The starting design was an antibody Fv modelled against a largely helical face of its target, a response regulator with a CheY-like receiver domain and a winged-helix DNA-binding domain. All structures and binding effects described here were computed, and none was measured.

Target sequence: MATILIIDDSPTDVRVFTTLLERAGHQVVAVSSAEEGIERVRTDMPNLVIMDVIMPGMNGFQATRTLTRDPKTQNVPIVMITTKSMETDRVWGLRQGARAFITKPVNEKELLACINELLPSEK

Starting Fv: VH: EVQLQESGPGLVKPGGSLSLSCAASGFTISKYHMSWVRQTPERGLEWVAYILRYFNLKYAPSTVKGRFTVSRDNAKNTLYLQMNSLTSEDTAVYYCAANTNGGRDALDYWGQGTLVTVSS VL: DIQMTQSPASLSASVGDRVTITCRASENIGDYLAWYQQKPGKSPKLLVYNADELYEGVPSRFSGSGSGTDFSLTISSLQPEDFATYYCQHSYGAIDTFGSGTKLEIK

A model of the two together, with the target as the first chain:
Amino acid sequence: MATILIIDDSPTDVRVFTTLLERAGHQVVAVSSAEEGIERVRTDMPNLVIMDVIMPGMNGFQATRTLTRDPKTQNVPIVMITTKSMETDRVWGLRQGARAFITKPVNEKELLACINELLPSEK
Amino acid sequence: EVQLQESGPGLVKPGGSLSLSCAASGFTISKYHMSWVRQTPERGLEWVAYILRYFNLKYAPSTVKGRFTVSRDNAKNTLYLQMNSLTSEDTAVYYCAANTNGGRDALDYWGQGTLVTVSS
Amino acid sequence: DIQMTQSPASLSASVGDRVTITCRASENIGDYLAWYQQKPGKSPKLLVYNADELYEGVPSRFSGSGSGTDFSLTISSLQPEDFATYYCQHSYGAIDTFGSGTKLEIK
């Protein structure tokens, strides 16, 4: 069980990911902007962040860079999930410090396996 | 203290191959983005390849893609550049460089550079 | 690919002068820009990252500014040790591109 923050401005995607992750036994919090998401990570220190790339204002690449450059938040694993599918997009997301980059539409088993690999082991 | 030390200079005939090495001390290279950058008077600085931290994900520009391969040996804390099918246009000083501040995407540590000469 | 246009190509100035070097990107690169100094026979040194953040140990007479497509490096009072070539570099996307350089000569 872990606390997962979703940063995604799409209510449909948030609903899909929330349903999937709650069925897997995780607590889910969602925010609709990168700016709010950054403040929420700083305050709540979730176990993992799911980050959408395409958002109004600050995009997911910029938000990931902000979190990974900050010593307080740099160890929170970030999984980018996005419609961007070019190899160069994946490379750039990983350069910003993301621990994984997944193209939508998401395979549910693949997402859960990725998250489980990045979450801390049992206490 | 972070230090990067490239292998000594090389002279290679056109069509030949050469492997460069860069020994790192003061940090663990697998934790950082590592790059090769080359320089000539007429072209200036040119990025040649990089390898991402924690991953074996590698990227190189079209000018050298398929001919040059970056790799690292974490046990030896050493970065490599394998250069194949060399031409005179590959004559340059080659630098090993590191980005030691995660998402900053700037090269804050550089080796001294090593001259590679491709000549008949 | 994003091109970097650096100007001027060369510049002569006197000790004490204020010097400004410019770099223009062909696309909006946000603040993903760095400045390097290279003295003859030496490797490059990082001066500025994130367009306007001064790297540790760099003298305060150096400053970077700009965002988007237009960037500049300013030396507020030129010193004899500032004779060098200066390069900008973007790190936007998967590709790193350097400017062509500006050679600064001290009169």

Numbering is sequential along each chain, with no antibody scheme applied. Binder residues are marked VH or VL, and unmarked residues belong to the target.

CDR-H2 laid aromatic and aliphatic side chains over Val91 and Leu94, while VL Tyr32 and VL Tyr92 rested against Trp92. Three carboxylates met target arginines: VL Asp31 paired with Arg65, VL Glu53 with Arg69, and VL Asp96 with Arg95. Each variant was built from and compared with the reference, meaning the best design up to that point.

The first variant combined VH G103P with VL Y92N, G93F and A94I. VH Gly103 had grazed Thr68, Arg69 and Arg95. In CDR-L3, VL Tyr92 had touched Trp92, VL Gly93 had made a backbone hydrogen bond to Arg95, and VL Ala94 had sat against Thr88 and Val91. Following these substitutions, the Fv was predicted to bind less tightly. It could not be placed reliably, perhaps because replacing two glycines restricted loops lying close to the target.

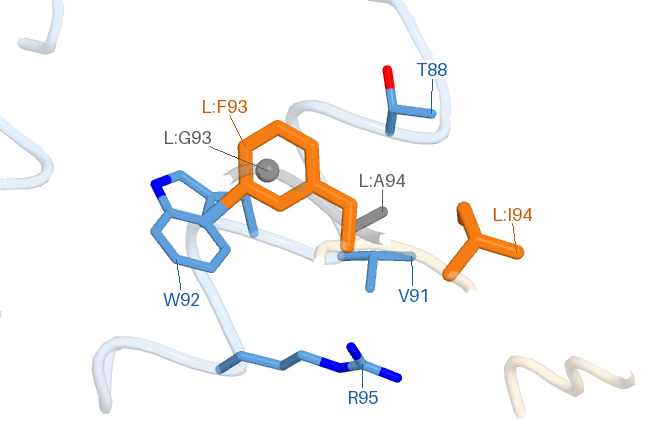
VL A94I and G93F beside Thr88, Val91, Trp92 and Arg95, with old side chains gray, new ones orange and target residues blue. Dashes in these pictures mark polar contacts in a single prediction; some don't hold up in repeat predictions, and the text doesn't count them.

VH Y50Q and Y59H replaced two CDR-H2 tyrosines, the first lying against Val91 and Arg95, the second against Thr88. With this pair, the modelled grip was worse. No dependable pose emerged, but glutamine and histidine would plausibly cover this partly nonpolar surface less well.

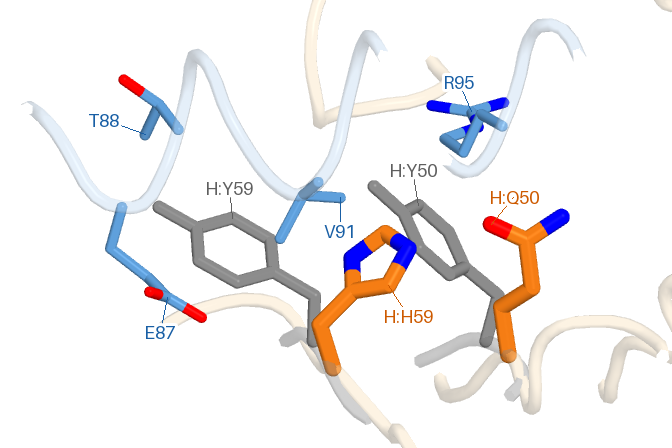
VH Y50Q and Y59H with target Glu87, Thr88, Val91 and Arg95.

Next, VH D105T changed an aspartate at the edge of Arg95, and VL Y92H changed a ring that met Trp92. The model said these weakened the interface. The new contacts were uncertain, and either the loss of negative charge near an arginine or the smaller ring could have been responsible.

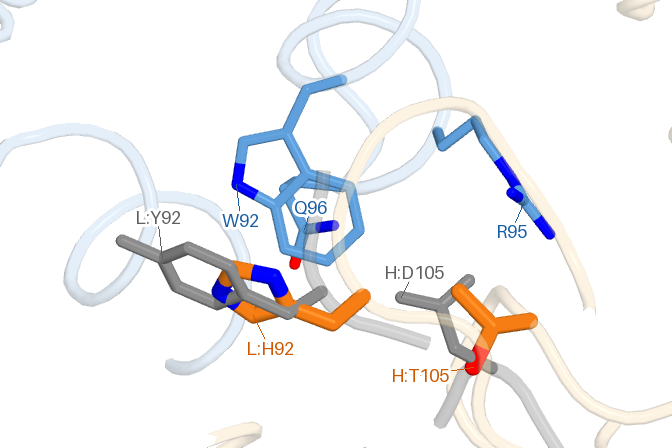
VH D105T and VL Y92H with target Trp92, Arg95 and Gln96.

VH H33D altered a histidine that skimmed Leu94 and Arg95, alongside VL D31S at the salt bridge to Arg65. When the Fv carried both, its expected affinity fell. The pose was unresolved, though serine cannot supply the charge that aspartate offered Arg65.

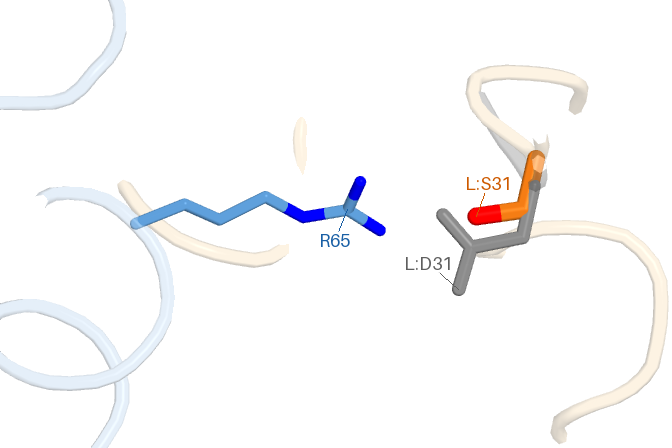
VL D31S with target Arg65.

VL A94S and D96R changed the alanine against Thr88 and Val91 and the aspartate paired with Arg95. Following these substitutions, predicted binding was looser. There was no trustworthy pose to inspect, but an arginine facing Arg95 would probably turn attraction into repulsion.

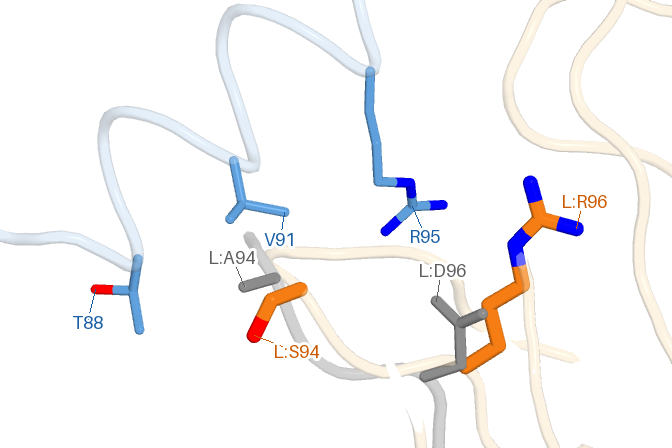
VL A94S and D96R with target Thr88, Val91 and Arg95.

VH L52Y, F55E and D105W came together with VL A94E. VH Leu52 had contacted Leu94 and Arg95, and VH Phe55 had contacted Leu94 and Arg99. VH Asp105 had brushed Arg95, while VL Ala94 had met Thr88 and Val91. With these four, the computed grip worsened. The model settled on no clear arrangement; charges beside hydrophobic residues and added bulk were both possible causes.

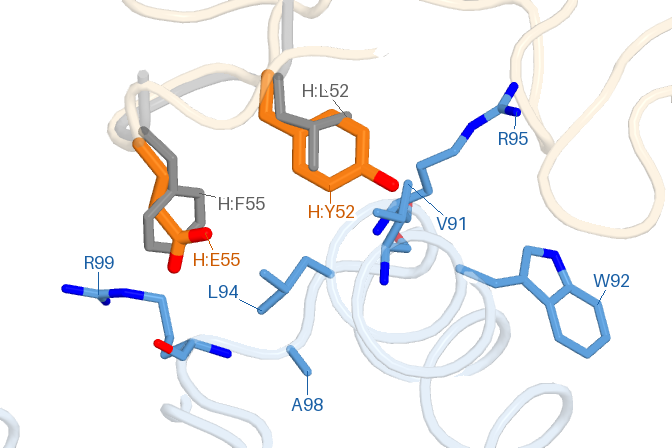
VH L52Y and F55E with target Val91, Leu94, Arg95 and Arg99.

VH L52M and VL D31L replaced the leucine on Leu94 and Arg95 and the acidic partner of Arg65. According to the model, they weakened the interface. The geometry stayed uncertain. Since methionine is a fairly conservative replacement, the missing salt bridge seemed the likelier cause. The starting design remained the reference.

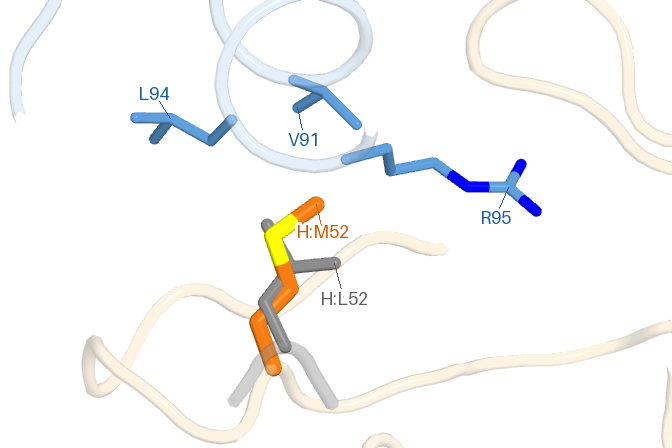
VH L52M with target Val91, Leu94 and Arg95.

VH N101P and L107F changed two CDR-H3 residues that had no persistent contact with the target. When the Fv carried them, its predicted affinity rose sharply, and this variant became the reference. Neither new side chain engaged the target. VL Ala94 gained contact with Trp92, while VH Phe55 left Arg99, VL Glu53 lost its bridge to Arg69, and VL Gly93 lost its bond to Arg95. These shifts did not explain the gain. Proline may have stiffened the loop, or phenylalanine may have improved packing within the Fv.

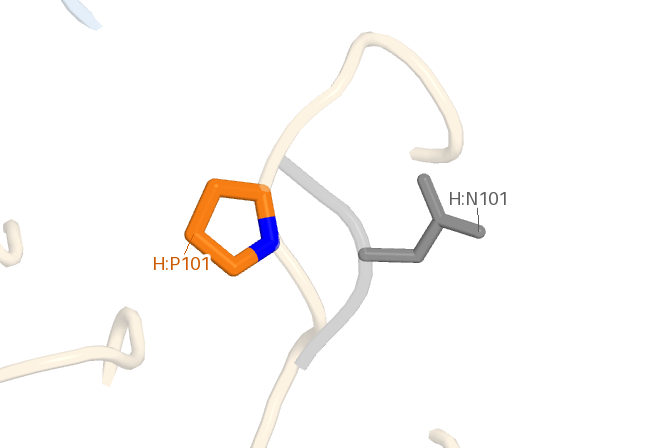
VH N101P, with no target residue near enough to be drawn.

VH F55G removed the ring lying on Leu94, and VH G102L added a side chain where glycine had grazed Thr68 and Arg69. Following this pair, the Fv was predicted to bind more tightly, and both were carried forward. VH Gly55 made no lasting contact, and VH Leu102 only brushed Thr68, Arg69 and Gln74. VL Gly93 regained its bond to Arg95, whereas VH Asp105 lost a hydrogen bond to Gln96 and VL Ala94 left Trp92. With so little new contact, an altered loop conformation was a plausible explanation.

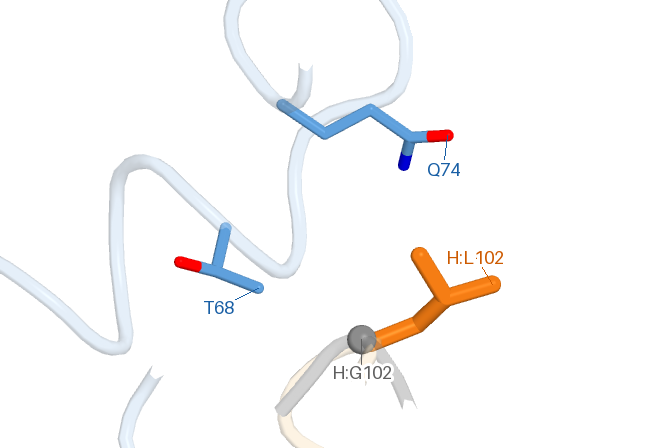
VH G102L with target Thr68 and Gln74.

VH R104N was tried with VL S91D, Y92N and A94S. VH Arg104 had no regular partner, VL Ser91 lightly touched Trp92 and Arg95, and VL Tyr92 and VL Ala94 together covered Trp92, Thr88 and Val91. With these substitutions, the modelled grip was far worse. No reliable pose resulted, and CDR-L3 may have become too polar for the patch beneath it.

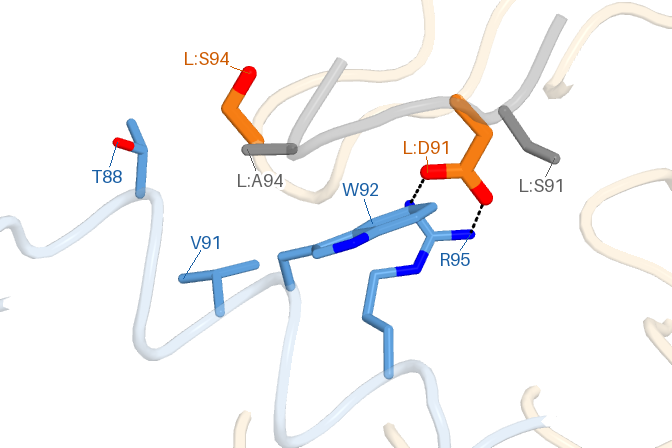
VL S91D and A94S with target Thr88, Val91, Trp92 and Arg95.

Another variant joined VH Y50N and L102M to VL Y92V and A94V. VH Tyr50 had lain against Val91 and Arg95, hydrogen bonding to the latter, and VH Leu102 had skimmed Thr68, Arg69 and Gln74. The two VL residues had covered Trp92, Thr88 and Val91. The model said the combination greatly weakened the interface. VH Met102 settled against Gln74 and VL Val94 kept the alanine's contacts, but VH Asn50 disengaged and VL Val92 scarcely reached Trp92. Losing the two aromatic rings was the likeliest cost.

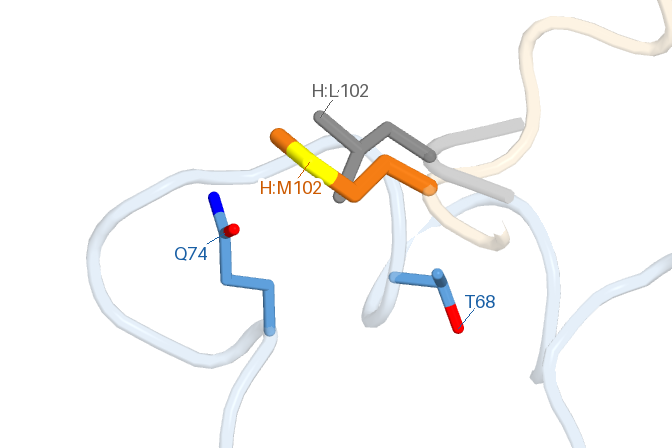
VH L102M with target Thr68 and Gln74.

VH Y54S and L102Y were combined with VL Y32Q and D96Q. VH Tyr54 had leaned on Arg99, and VH Leu102 had made its light contacts around Thr68. VL Tyr32 had nestled among Arg65, Trp92 and Gln96, hydrogen bonding to the last, and VL Asp96 had paired with Arg95. When the Fv carried all four, its expected affinity fell steeply. Its placement was uncertain, but glutamines would be unlikely to replace either a broad ring or a salt bridge.

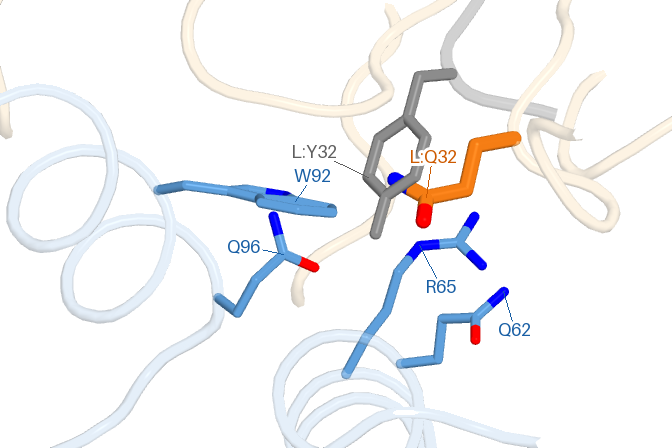
VL Y32Q with target Gln62, Arg65, Trp92 and Gln96.

VH K58R, at a position without steady contact, accompanied VL D31N, N50L and D96G. In the reference, VL Asp31 formed salt bridges with Arg65 and Arg69, VL Asn50 hydrogen bonded to both, and VL Asp96 held Arg95. Following these substitutions, predicted binding was much weaker. No convincing pose was found, probably because three target arginines lost polar partners at once.

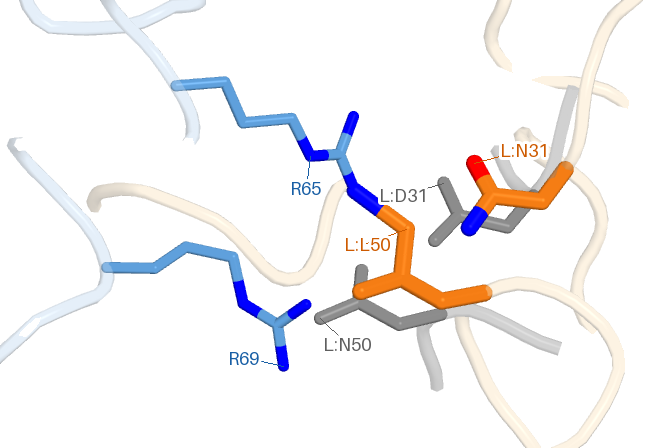
VL N50L and D31N with target Arg65 and Arg69.

VH G103T and VL Y92S replaced a glycine grazing Arg69 and the tyrosine on Trp92. With these two, the computed grip was far worse. VH Thr103 made no stable contact, and VL Ser92 hardly reached Trp92. VL Asp31 also lost its bridge to Arg65 and VL Tyr32 its bond to Gln96, suggesting that the disturbance had spread to CDR-L1.

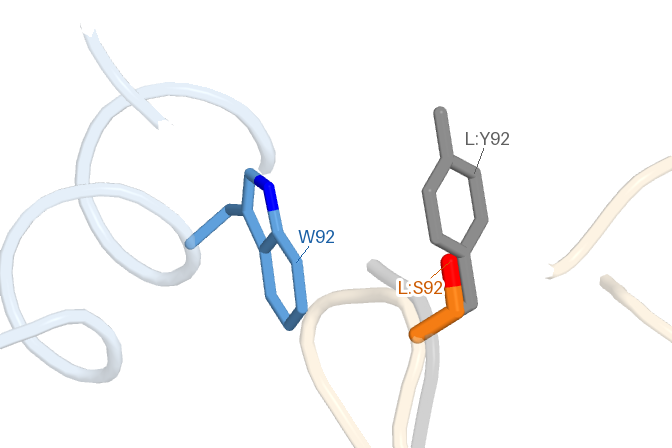
VL Y92S with target Trp92.

VL D31W and S91T changed the aspartate bridging Arg65 and Arg69 and the serine skimming Trp92 and Arg95. The model said they weakened the interface. VL Trp31 lay against Arg65, VL Thr91 touched as lightly as the serine had, and VL Tyr32 lost its bond to Gln96. A ring against the arginine apparently did not compensate for the lost charge pairing.

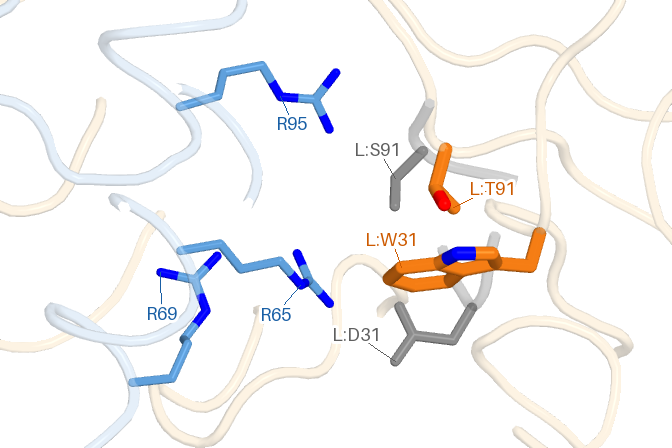
VL D31W and S91T with target Arg65, Arg69 and Arg95.

VH T28S and L57T were made with VL G30D and A94V. VH Thr28 and VL Gly30 had no consistent contacts, VH Leu57 had rested on Val91 and Leu94, and VL Ala94 on Thr88 and Val91. When the Fv carried these four, its predicted affinity rose, and all were kept. Of the new residues only VL Val94 engaged the target, at Val91 and Trp92. VH Tyr54 gained contact with Leu94 and a hydrogen bond to the Ala98 backbone. Against that, VH Tyr59 left Val91, VL Tyr92 left Trp92, VH Asp105 lost a bridge to Arg65, and VH Arg53 approached the like-charged Arg99. The valine and a reseated CDR-H2 may have outweighed those costs, although the same valine had also appeared in a much weaker predicted binder.

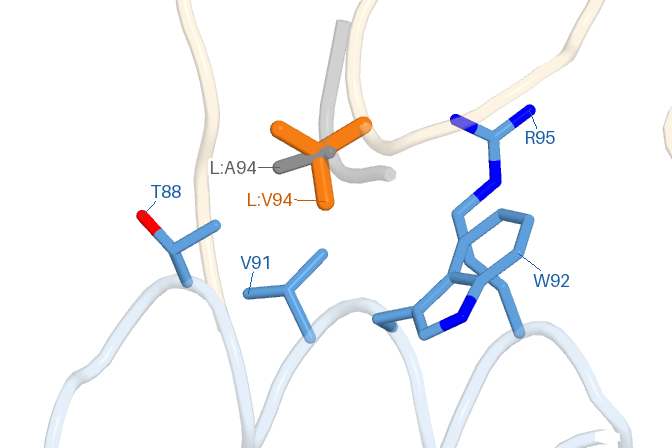
VL A94V with target Thr88, Val91, Trp92 and Arg95.

That variant was the best overall, carrying VH T28S, F55G, L57T, N101P, G102L and L107F with VL G30D and A94V. It was predicted to bind far better than the starting design, with moderate confidence in the modelled interface.

Final Fv: VH: EVQLQESGPGLVKPGGSLSLSCAASGFSISKYHMSWVRQTPERGLEWVAYILRYGNTKYAPSTVKGRFTVSRDNAKNTLYLQMNSLTSEDTAVYYCAANTPLGRDAFDYWGQGTLVTVSS VL: DIQMTQSPASLSASVGDRVTITCRASENIDDYLAWYQQKPGKSPKLLVYNADELYEGVPSRFSGSGSGTDFSLTISSLQPEDFATYYCQHSYGVIDTFGSGTKLEIK

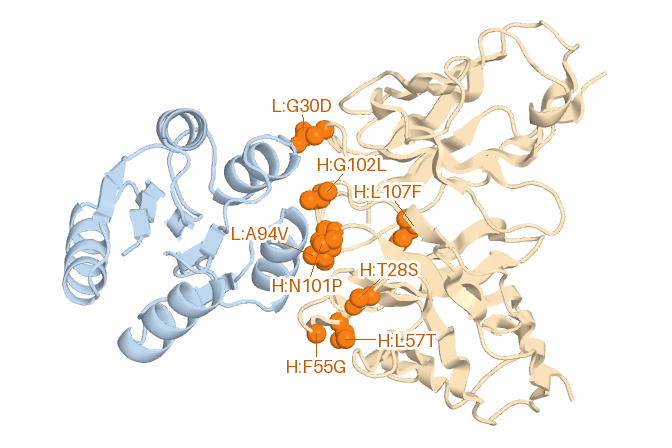
The whole final complex, with the target pale blue, the binder pale orange and side chains that differ from the start as orange spheres.

Taken together, the predictions favored acidic and polar partners for the target's arginines. Arg65 and Arg69 were served by VL Asp31, VL Asn50 and VL Glu53, and Arg95 by VL Asp96, VH Asp105 and the VL Gly93 backbone. Over Val91, Trp92 and Leu94, they favored aromatic rings at VH Tyr50, VH Tyr54 and VL Tyr32, with aliphatic side chains at VH Leu52 and VL Val94. The largest predicted gain came jointly from VH Pro101 and VH Phe107, so CDR-H3 residues away from the contact surface also appeared to matter.

The predictions disfavored every variant that replaced VL Asp31, VL Asp96, VH Tyr50, VH Gly103 or VL Tyr92, even though the last no longer lay against Trp92 in the final model. Because substitutions always came in groups, none of these preferences was isolated. On balance, the predictions favored keeping those residues, and avoiding positive charge opposite Arg95 or small polar replacements in CDR-L3 over Val91 and Trp92.